Student: The target is the peptidase S24/S26A/S26B/S26C domain-containing protein from Lactobacillus sp. XA3.

Target sequence: MRKHAGDKEIIVTYINGESMNRIMPNHSLIAIKKCTSVKDLRDGDIVAFKDAEQMCVKEFFNDFQSRTFSFSPNSADKSLTPVIYRWEDTKNIKIIGKVVICVVNF

Starting minibinder: MKKIKTLRIHFHRLDKEDINKLSENANEFREDVKSKGIELKPYPLDDGGVEIDLISPNPKPESIIIEFVSLVFGISKEEIKKQMKELSLQ

Structure prediction before any mutation:
């Protein structure tokens, strides 16, 4: 009768930043479904991940020609750039999970 | 105050099992919010997701996300509230 770990399957938090502000404005509430493997991701997934010591939210893409994963901003701030990893460097990526719910206040 | 506000709930890229759970539980939520004078306008998305506009004079975003997370994933509302106090993302 063990169905959920409960507190470790879903994370609910606020966005504090502008990297995805075209779809998730600063201060939006989000729910993240935890996952730890790049294999669980699909193009267009909004992914929470840790880059060095900073927790980030960006849009995931897998480029088969360049053999890279990219985590791209979707922001009005055009100075923001993607974070790019080669497929062989996946151990350097700390995936937290996928954003599945976003609540935006109008 | 009689100002009407819109709160947009966007379900991104849910898999089919999560969509089914949302659909099965949504009627209970709809009846609850309707009794409180809250209007819901769903818009299906091409990728299998859903966008819902919640129209209310006093929307409460924290209460809404807690409700939907509990409905879709079966996590207790108390545990969700605890997690919200501990994290923020940039």
């Amino acid at each position: 009768m063990r169905k959920h770990a409960g507190d470790k399957e879903i994370i609910v938090t606020y966005i504090n930043g502008e990297s995805m502000n075209r779809i998730m404005p600063n201060h939006s509430l989000i729910a993240i479904k935890k996952c730890t493997s790049v294999k669980d991701l699909r193009d267009g997934d909004i992914v929470a991940f840790k880059d060095a010591e900073q927790m980030c939210v960006k849009e995931f893409f897998n480029d088969f020609q360049s053999r890279t994963f990219s985590f791209s901003p979707n922001s009005a701030d055009k100075s923001l750039t993607p974070v790019i990893y080669r497929w062989e460097d996946t151990k350097n990526i700390k995936i937290i999970g996928k954003v599945v719910i976003c609540v935006v206040n109008f | 105050m009689k100002k009407i506000k819109t709160l947009r709930i966007h379900f991104h890229r849910l898999d089919k099992e999560d969509i089914n759970k949302l659909s099965e539980n949504a009627n209970e939520f709809r009846e609850d919010v309707k009794s409180k004078g809250i209007e819901l306008k769903p818009y299906p998305l091409d990728d299998g997701g859903v966008e819902i506009d919640l129209i209310s004079p006093n929307p409460k975003p924290e209460s809404i996300i807690i409700e939907f997370v509990s409905l879709v994933f079966g996590i207790s509302k108390e545990e969700i509230k605890k997690q919200m106090k501990e994290l923020s993302l940039q």

Tutor: Every structure and reported effect here is a computed prediction rather than a measurement.

Student: Is the binder variant F73->Y better, worse or the same as the start?

Tutor: About the same, by prediction, so the start remains our reference. F73 rests against target I10, K33 and V100, while tyrosine keeps only I10. Small contact gains elsewhere may compensate.

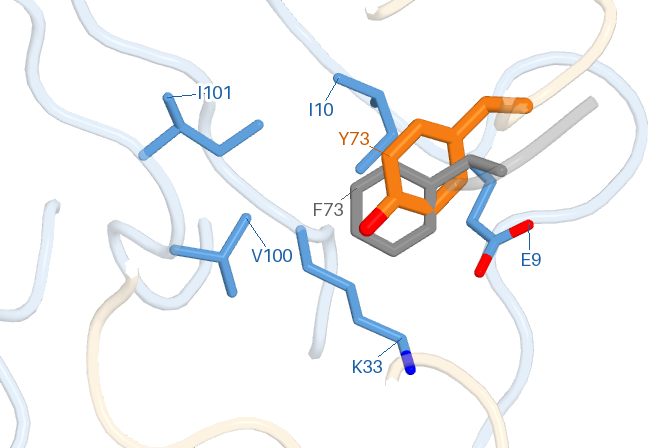
F73->Y near target I10, K33 and V100, with the old side chain gray, the new one orange and target residues blue. Here and below, any dashes link polar atoms that lie close in one sampled model; the description keeps to bonds found in a majority of the models.

Student: P61->A/L89->I: good idea or bad idea?

Tutor: Predicted binding drops, so the reference stays. P61 only grazes the target, while L89 lies against target M55 and V57. The variant has no reliable placement, so neither substitution can be singled out.

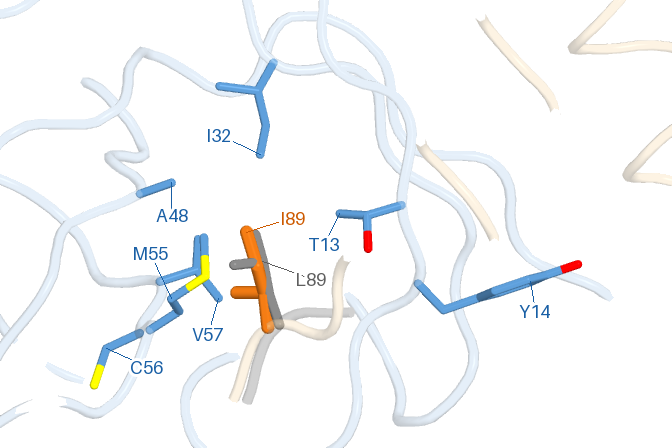
L89->I with target A48, M55 and V57.

Student: Is the Q83->L version a better binder?

Tutor: Yes, it is predicted to be, and becomes the reference. Glutamine hydrogen-bonds to the backbone of target I10, whereas leucine just brushes I10, I11 and V12. A nonpolar residue may suit that hydrophobic strand, but such light contact explains little.

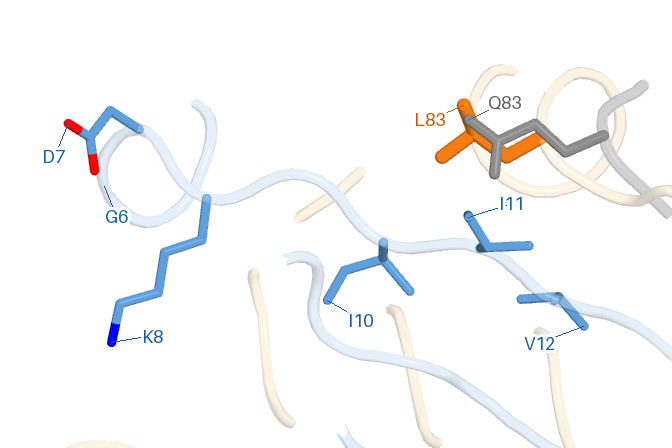
Q83->L beside target I10, I11 and V12.

Student: What does P61->M/M84->F do to complex formation?

Tutor: It is predicted to favor it, and both carry forward. P61 touches target N105, while the longer methionine also reaches S28, L29 and V103. F84 keeps target V12 and adds L29, and binder L83 gains a backbone hydrogen bond with V12. Fuller hydrophobic coverage probably helps, though the credit can't be divided.

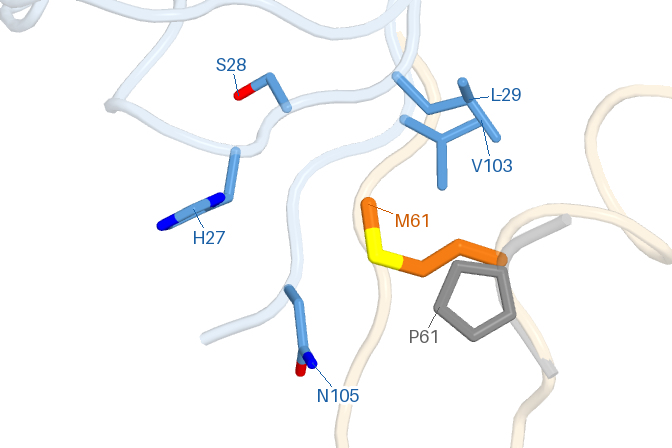
P61->M with target S28, L29, V103 and N105.

Student: Does V69->W tend to improve or spoil binding?

Tutor: It tends to spoil it in the predictions, and we keep valine. V69 sits lightly against target I10, A31 and I101. With tryptophan the binder shifts, the ring meets target V103 and F106, and binder M61 loses S28 and L29. The original site probably lacks room.

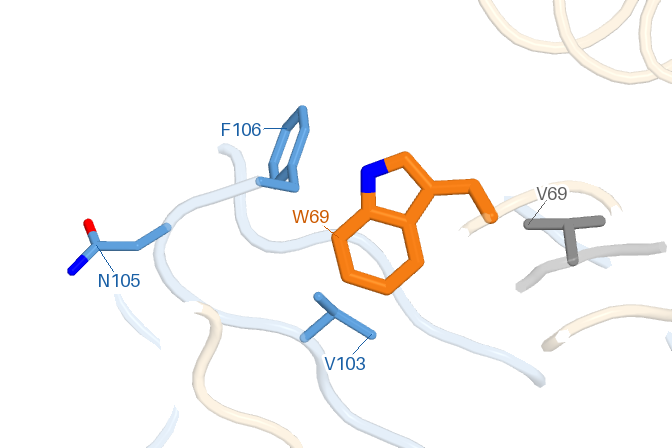
V69->W, with the old binder laid onto the new pose, near target V103, N105 and F106.

Student: How does F11->L/L83->T compare with the reference?

Tutor: Better, by prediction, making it the new reference. L11 still meets target I101, and T83 retains the I10 contact and the backbone bond with V12. Binder F68 now reaches I101, while L89 loses V57. These modest changes don't clearly explain the gain.

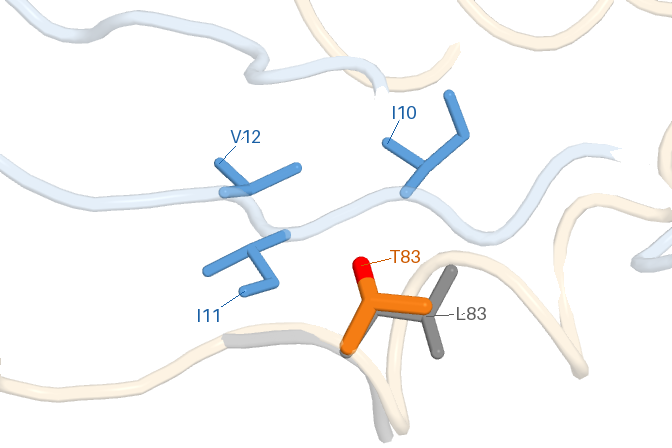
L83->T beside target I10, I11 and V12.

Student: Is L7->Y/D15->Q a good idea?

Tutor: Predicted affinity falls sharply, so neither is kept. Tyrosine preserves leucine's contacts with target V103 and N105, but neutral glutamine gives up D15's salt bridge to target K33. Binder M61 also loses S28, L29 and N105. Either the lost charge or the bulkier ring could be responsible.

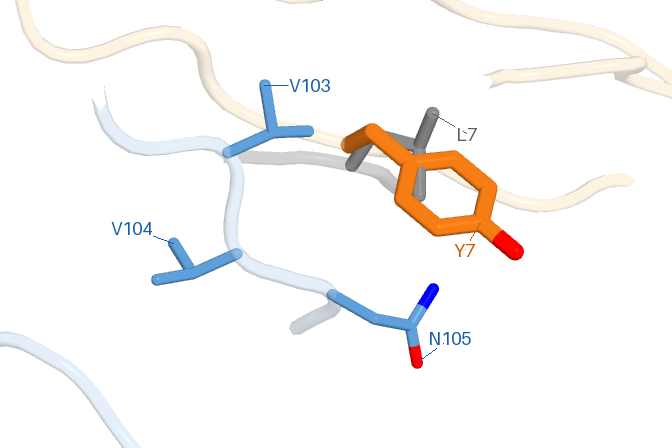
L7->Y with target V103, V104 and N105.

Student: Does R13->Q/F84->H make a better binder?

Tutor: No, a far poorer one is predicted, and the reference stands. R13 forms a salt bridge with target D45 and a hydrogen bond to D43's backbone, while F84 covers V12. The variant can't be placed reliably. Removing the charge or making position 84 more polar could each hurt.

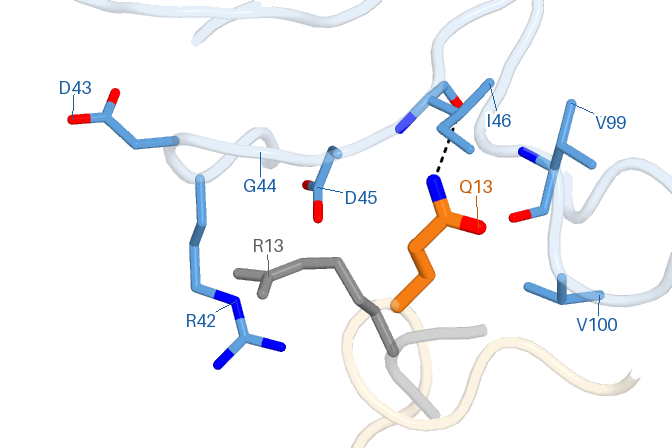
R13->Q near target D43, G44 and D45.

Student: What is the outlook for complex formation with H10->V/E79->Q?

Tutor: It is predicted to be disfavored, so both are dropped. Valine keeps histidine's backbone bond with target C102, and position 79 has no lasting target contact either way. The contacts leave this decline unexplained.

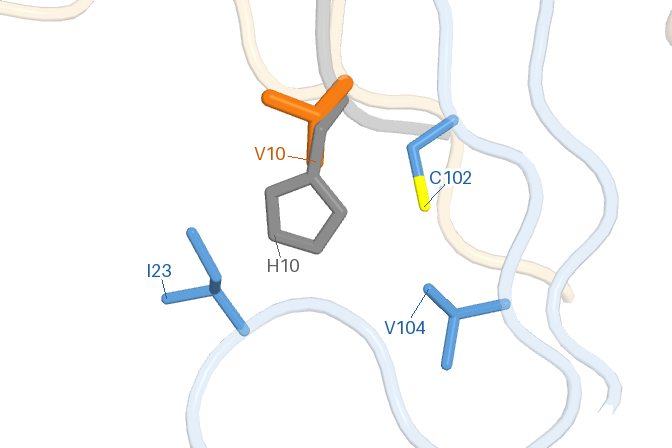
H10->V near target I23, C102 and V104.

Student: Would L7->N/K85->M improve or spoil binding?

Tutor: It is expected to spoil it badly, leaving the reference unchanged. Polar asparagine keeps target N105 but loses hydrophobic V103. Methionine preserves K85's contact with target I11 and backbone bonds with V12 and T13, and removes a like charge near K34. That points toward position 7, without isolating it.

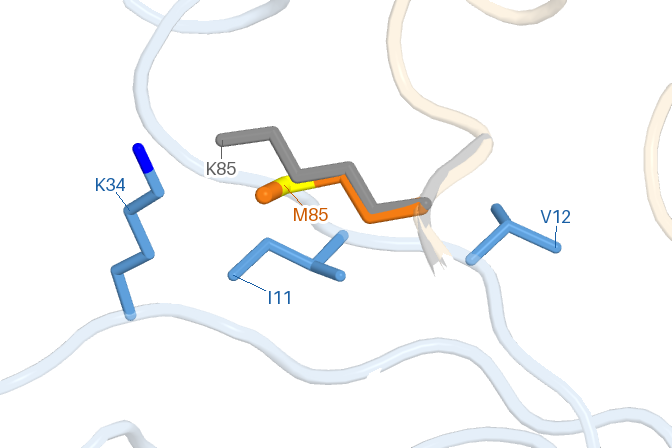
K85->M beside target I11, V12 and K34.

Student: Is L89->M better, worse or the same?

Tutor: Worse, in the prediction, so leucine stays. Methionine keeps target A48, M55 and the backbone bond with N16, and adds T13, I30 and V57. However, binder T83 loses its backbone bond with V12, and I65 loses I101. The extra reach may come at the expense of fit elsewhere.

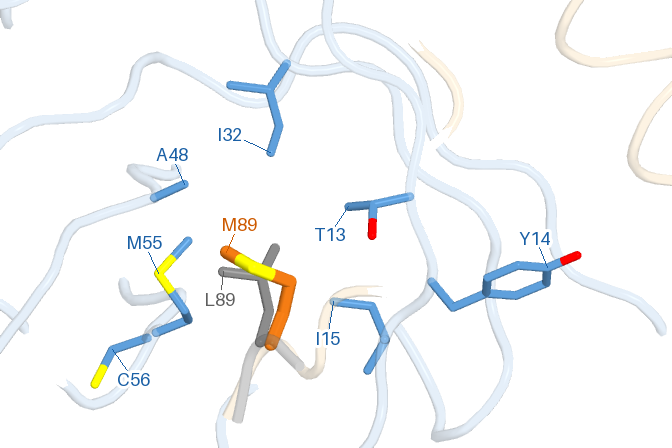
L89->M among target T13, A48 and M55.

Student: R13->D/M61->S: good or bad for binding?

Tutor: Modelled binding drops, and we retain the reference. Aspartate finds a salt bridge with target K98, but now faces a like charge at D45, the arginine's former partner. Little serine keeps only L29 of methionine's patch. Both plausibly contribute.

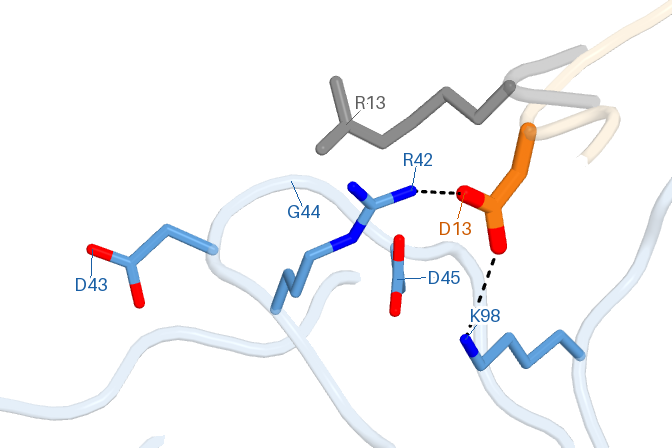
R13->D near target R42, D45 and K98.

Student: Is the K85->T version a better binder?

Tutor: No, it is predicted to be far poorer and is discarded. Threonine merely skims target V12, losing the I11 contact and the backbone bonds with V12 and T13. Binder T83 also lets go of I10 and V12. A short, branched side chain seems to unsettle this backbone pairing, outweighing any relief from repulsion by target K34.

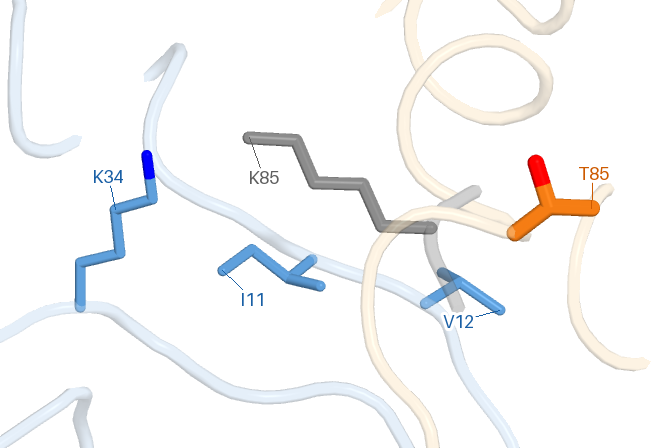
K85->T beside target I11, V12 and K34.

Student: How does I65->T/K85->V affect complex formation?

Tutor: It is predicted to disfavor it, so the reference holds. I65 nestles among target V12, L29, I30, A31, I101 and V103, while smaller, more polar threonine keeps only L29 and V103. V85 retains just the backbone bond to T13. That fits branching being awkward at 85, though either substitution could cost binding.

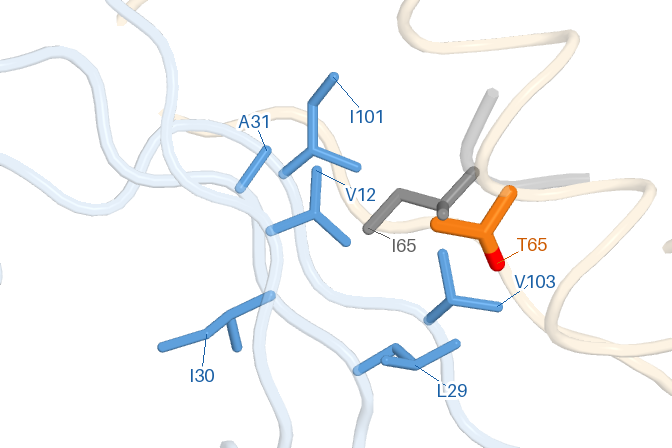
I65->T among target V12, L29, I30, A31, I101 and V103.

Student: Does M61->Y tend to help or harm binding?

Tutor: It harms predicted binding greatly, and methionine stays. Tyrosine touches only target N105, giving up S28, L29 and V103, and binder I65 loses A31. A flexible chain apparently fits this patch where a rigid ring cannot.

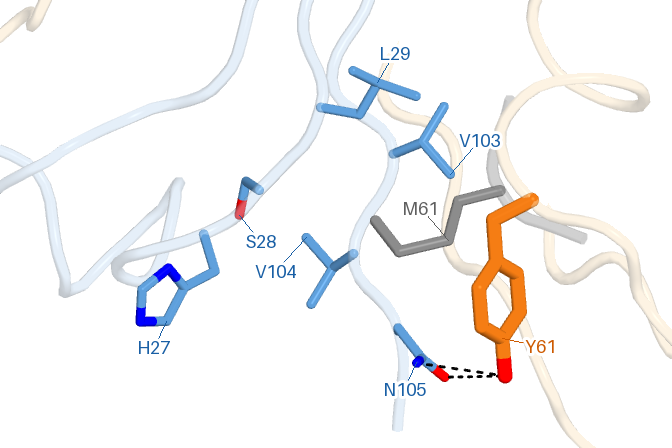
M61->Y with target S28, L29, V103 and N105.

Student: Is H10->L better, worse or the same?

Tutor: Better, by prediction, and it becomes the reference. The backbone bond with target C102 persists, while binder V69 gains I101 and L89 regains V57. Leucine shows no new contact itself, so the cause is unclear. The earlier valine variant, which also carried E79->Q, cautions against crediting hydrophobicity alone.

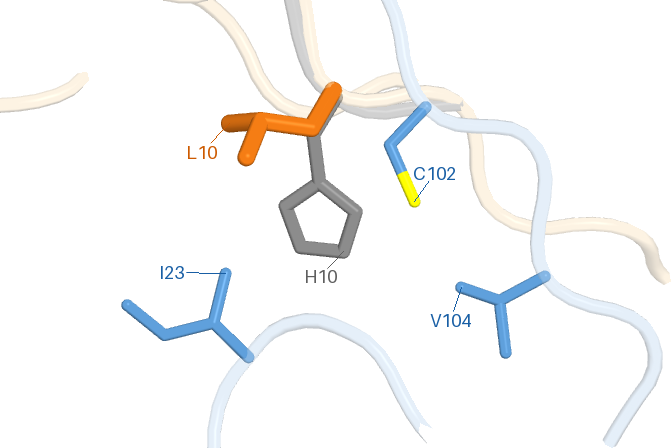
H10->L near target I23, C102 and V104.

Student: Is D18->E a good idea?

Tutor: Predicted affinity rises, so it is kept. Aspartate forms salt bridges with target K8 and K33, and glutamate only with K33. The longer side chain may meet that lysine more comfortably, but the contacts alone don't account for the gain.

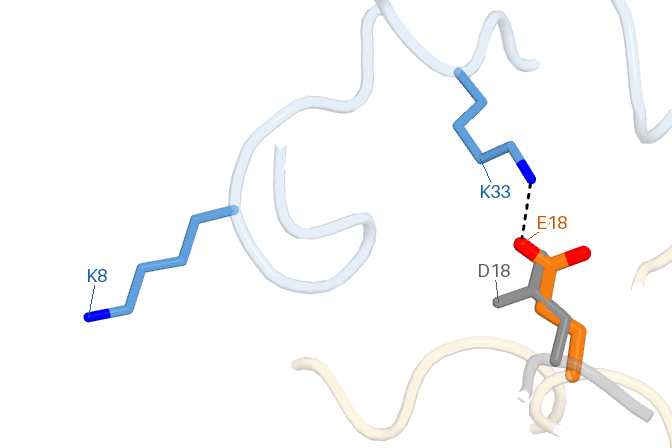
D18->E with target K8 and K33.

Student: Which design comes out best overall?

Tutor: The one carrying H10->L/F11->L/D18->E/P61->M/Q83->T/M84->F. It is predicted to bind far better than the start, with a confidently modelled interface.

Final sequence: MKKIKTLRILLHRLDKEEINKLSENANEFREDVKSKGIELKPYPLDDGGVEIDLISPNPKMESIIIEFVSLVFGISKEEIKKTFKELSLQ

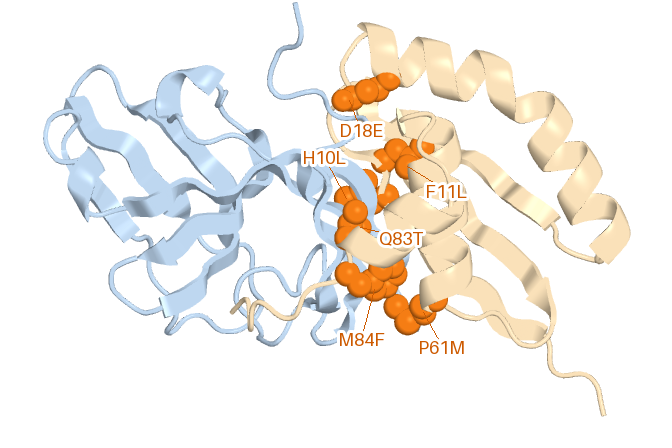
The final complex, with the target pale blue, the binder pale orange and side chains that differ from the start as orange spheres.

Student: What does this target want from a binder?

Tutor: The predictions favor backbone pairing on both sides of a hydrophobic center. Binder residues 8, 10 and 12 pair with target V104, C102 and V100, with leucine preferred over histidine at 10. Residues 83 and 85 bond to target V12 and T13, and 89 and 90 to N16 and M55. Long, unbranched lysine suits 85, and leucine suits 7 and 89.

In the center, they favor flexible methionine at 61, isoleucine at 65, compact valine at 69 and phenylalanine at 84, around target V12, L29, I101 and V103. At the edge, they favor arginine at 13 for target D45, and acidic residues at 15 and 18 for K33, with glutamate preferred at 18.

They argue against large rings at 61 or 69, threonine at 85 and methionine at 89. Losing the salt bridges or making 7, 65 or 84 polar also looks risky, though that evidence comes only from paired substitutions.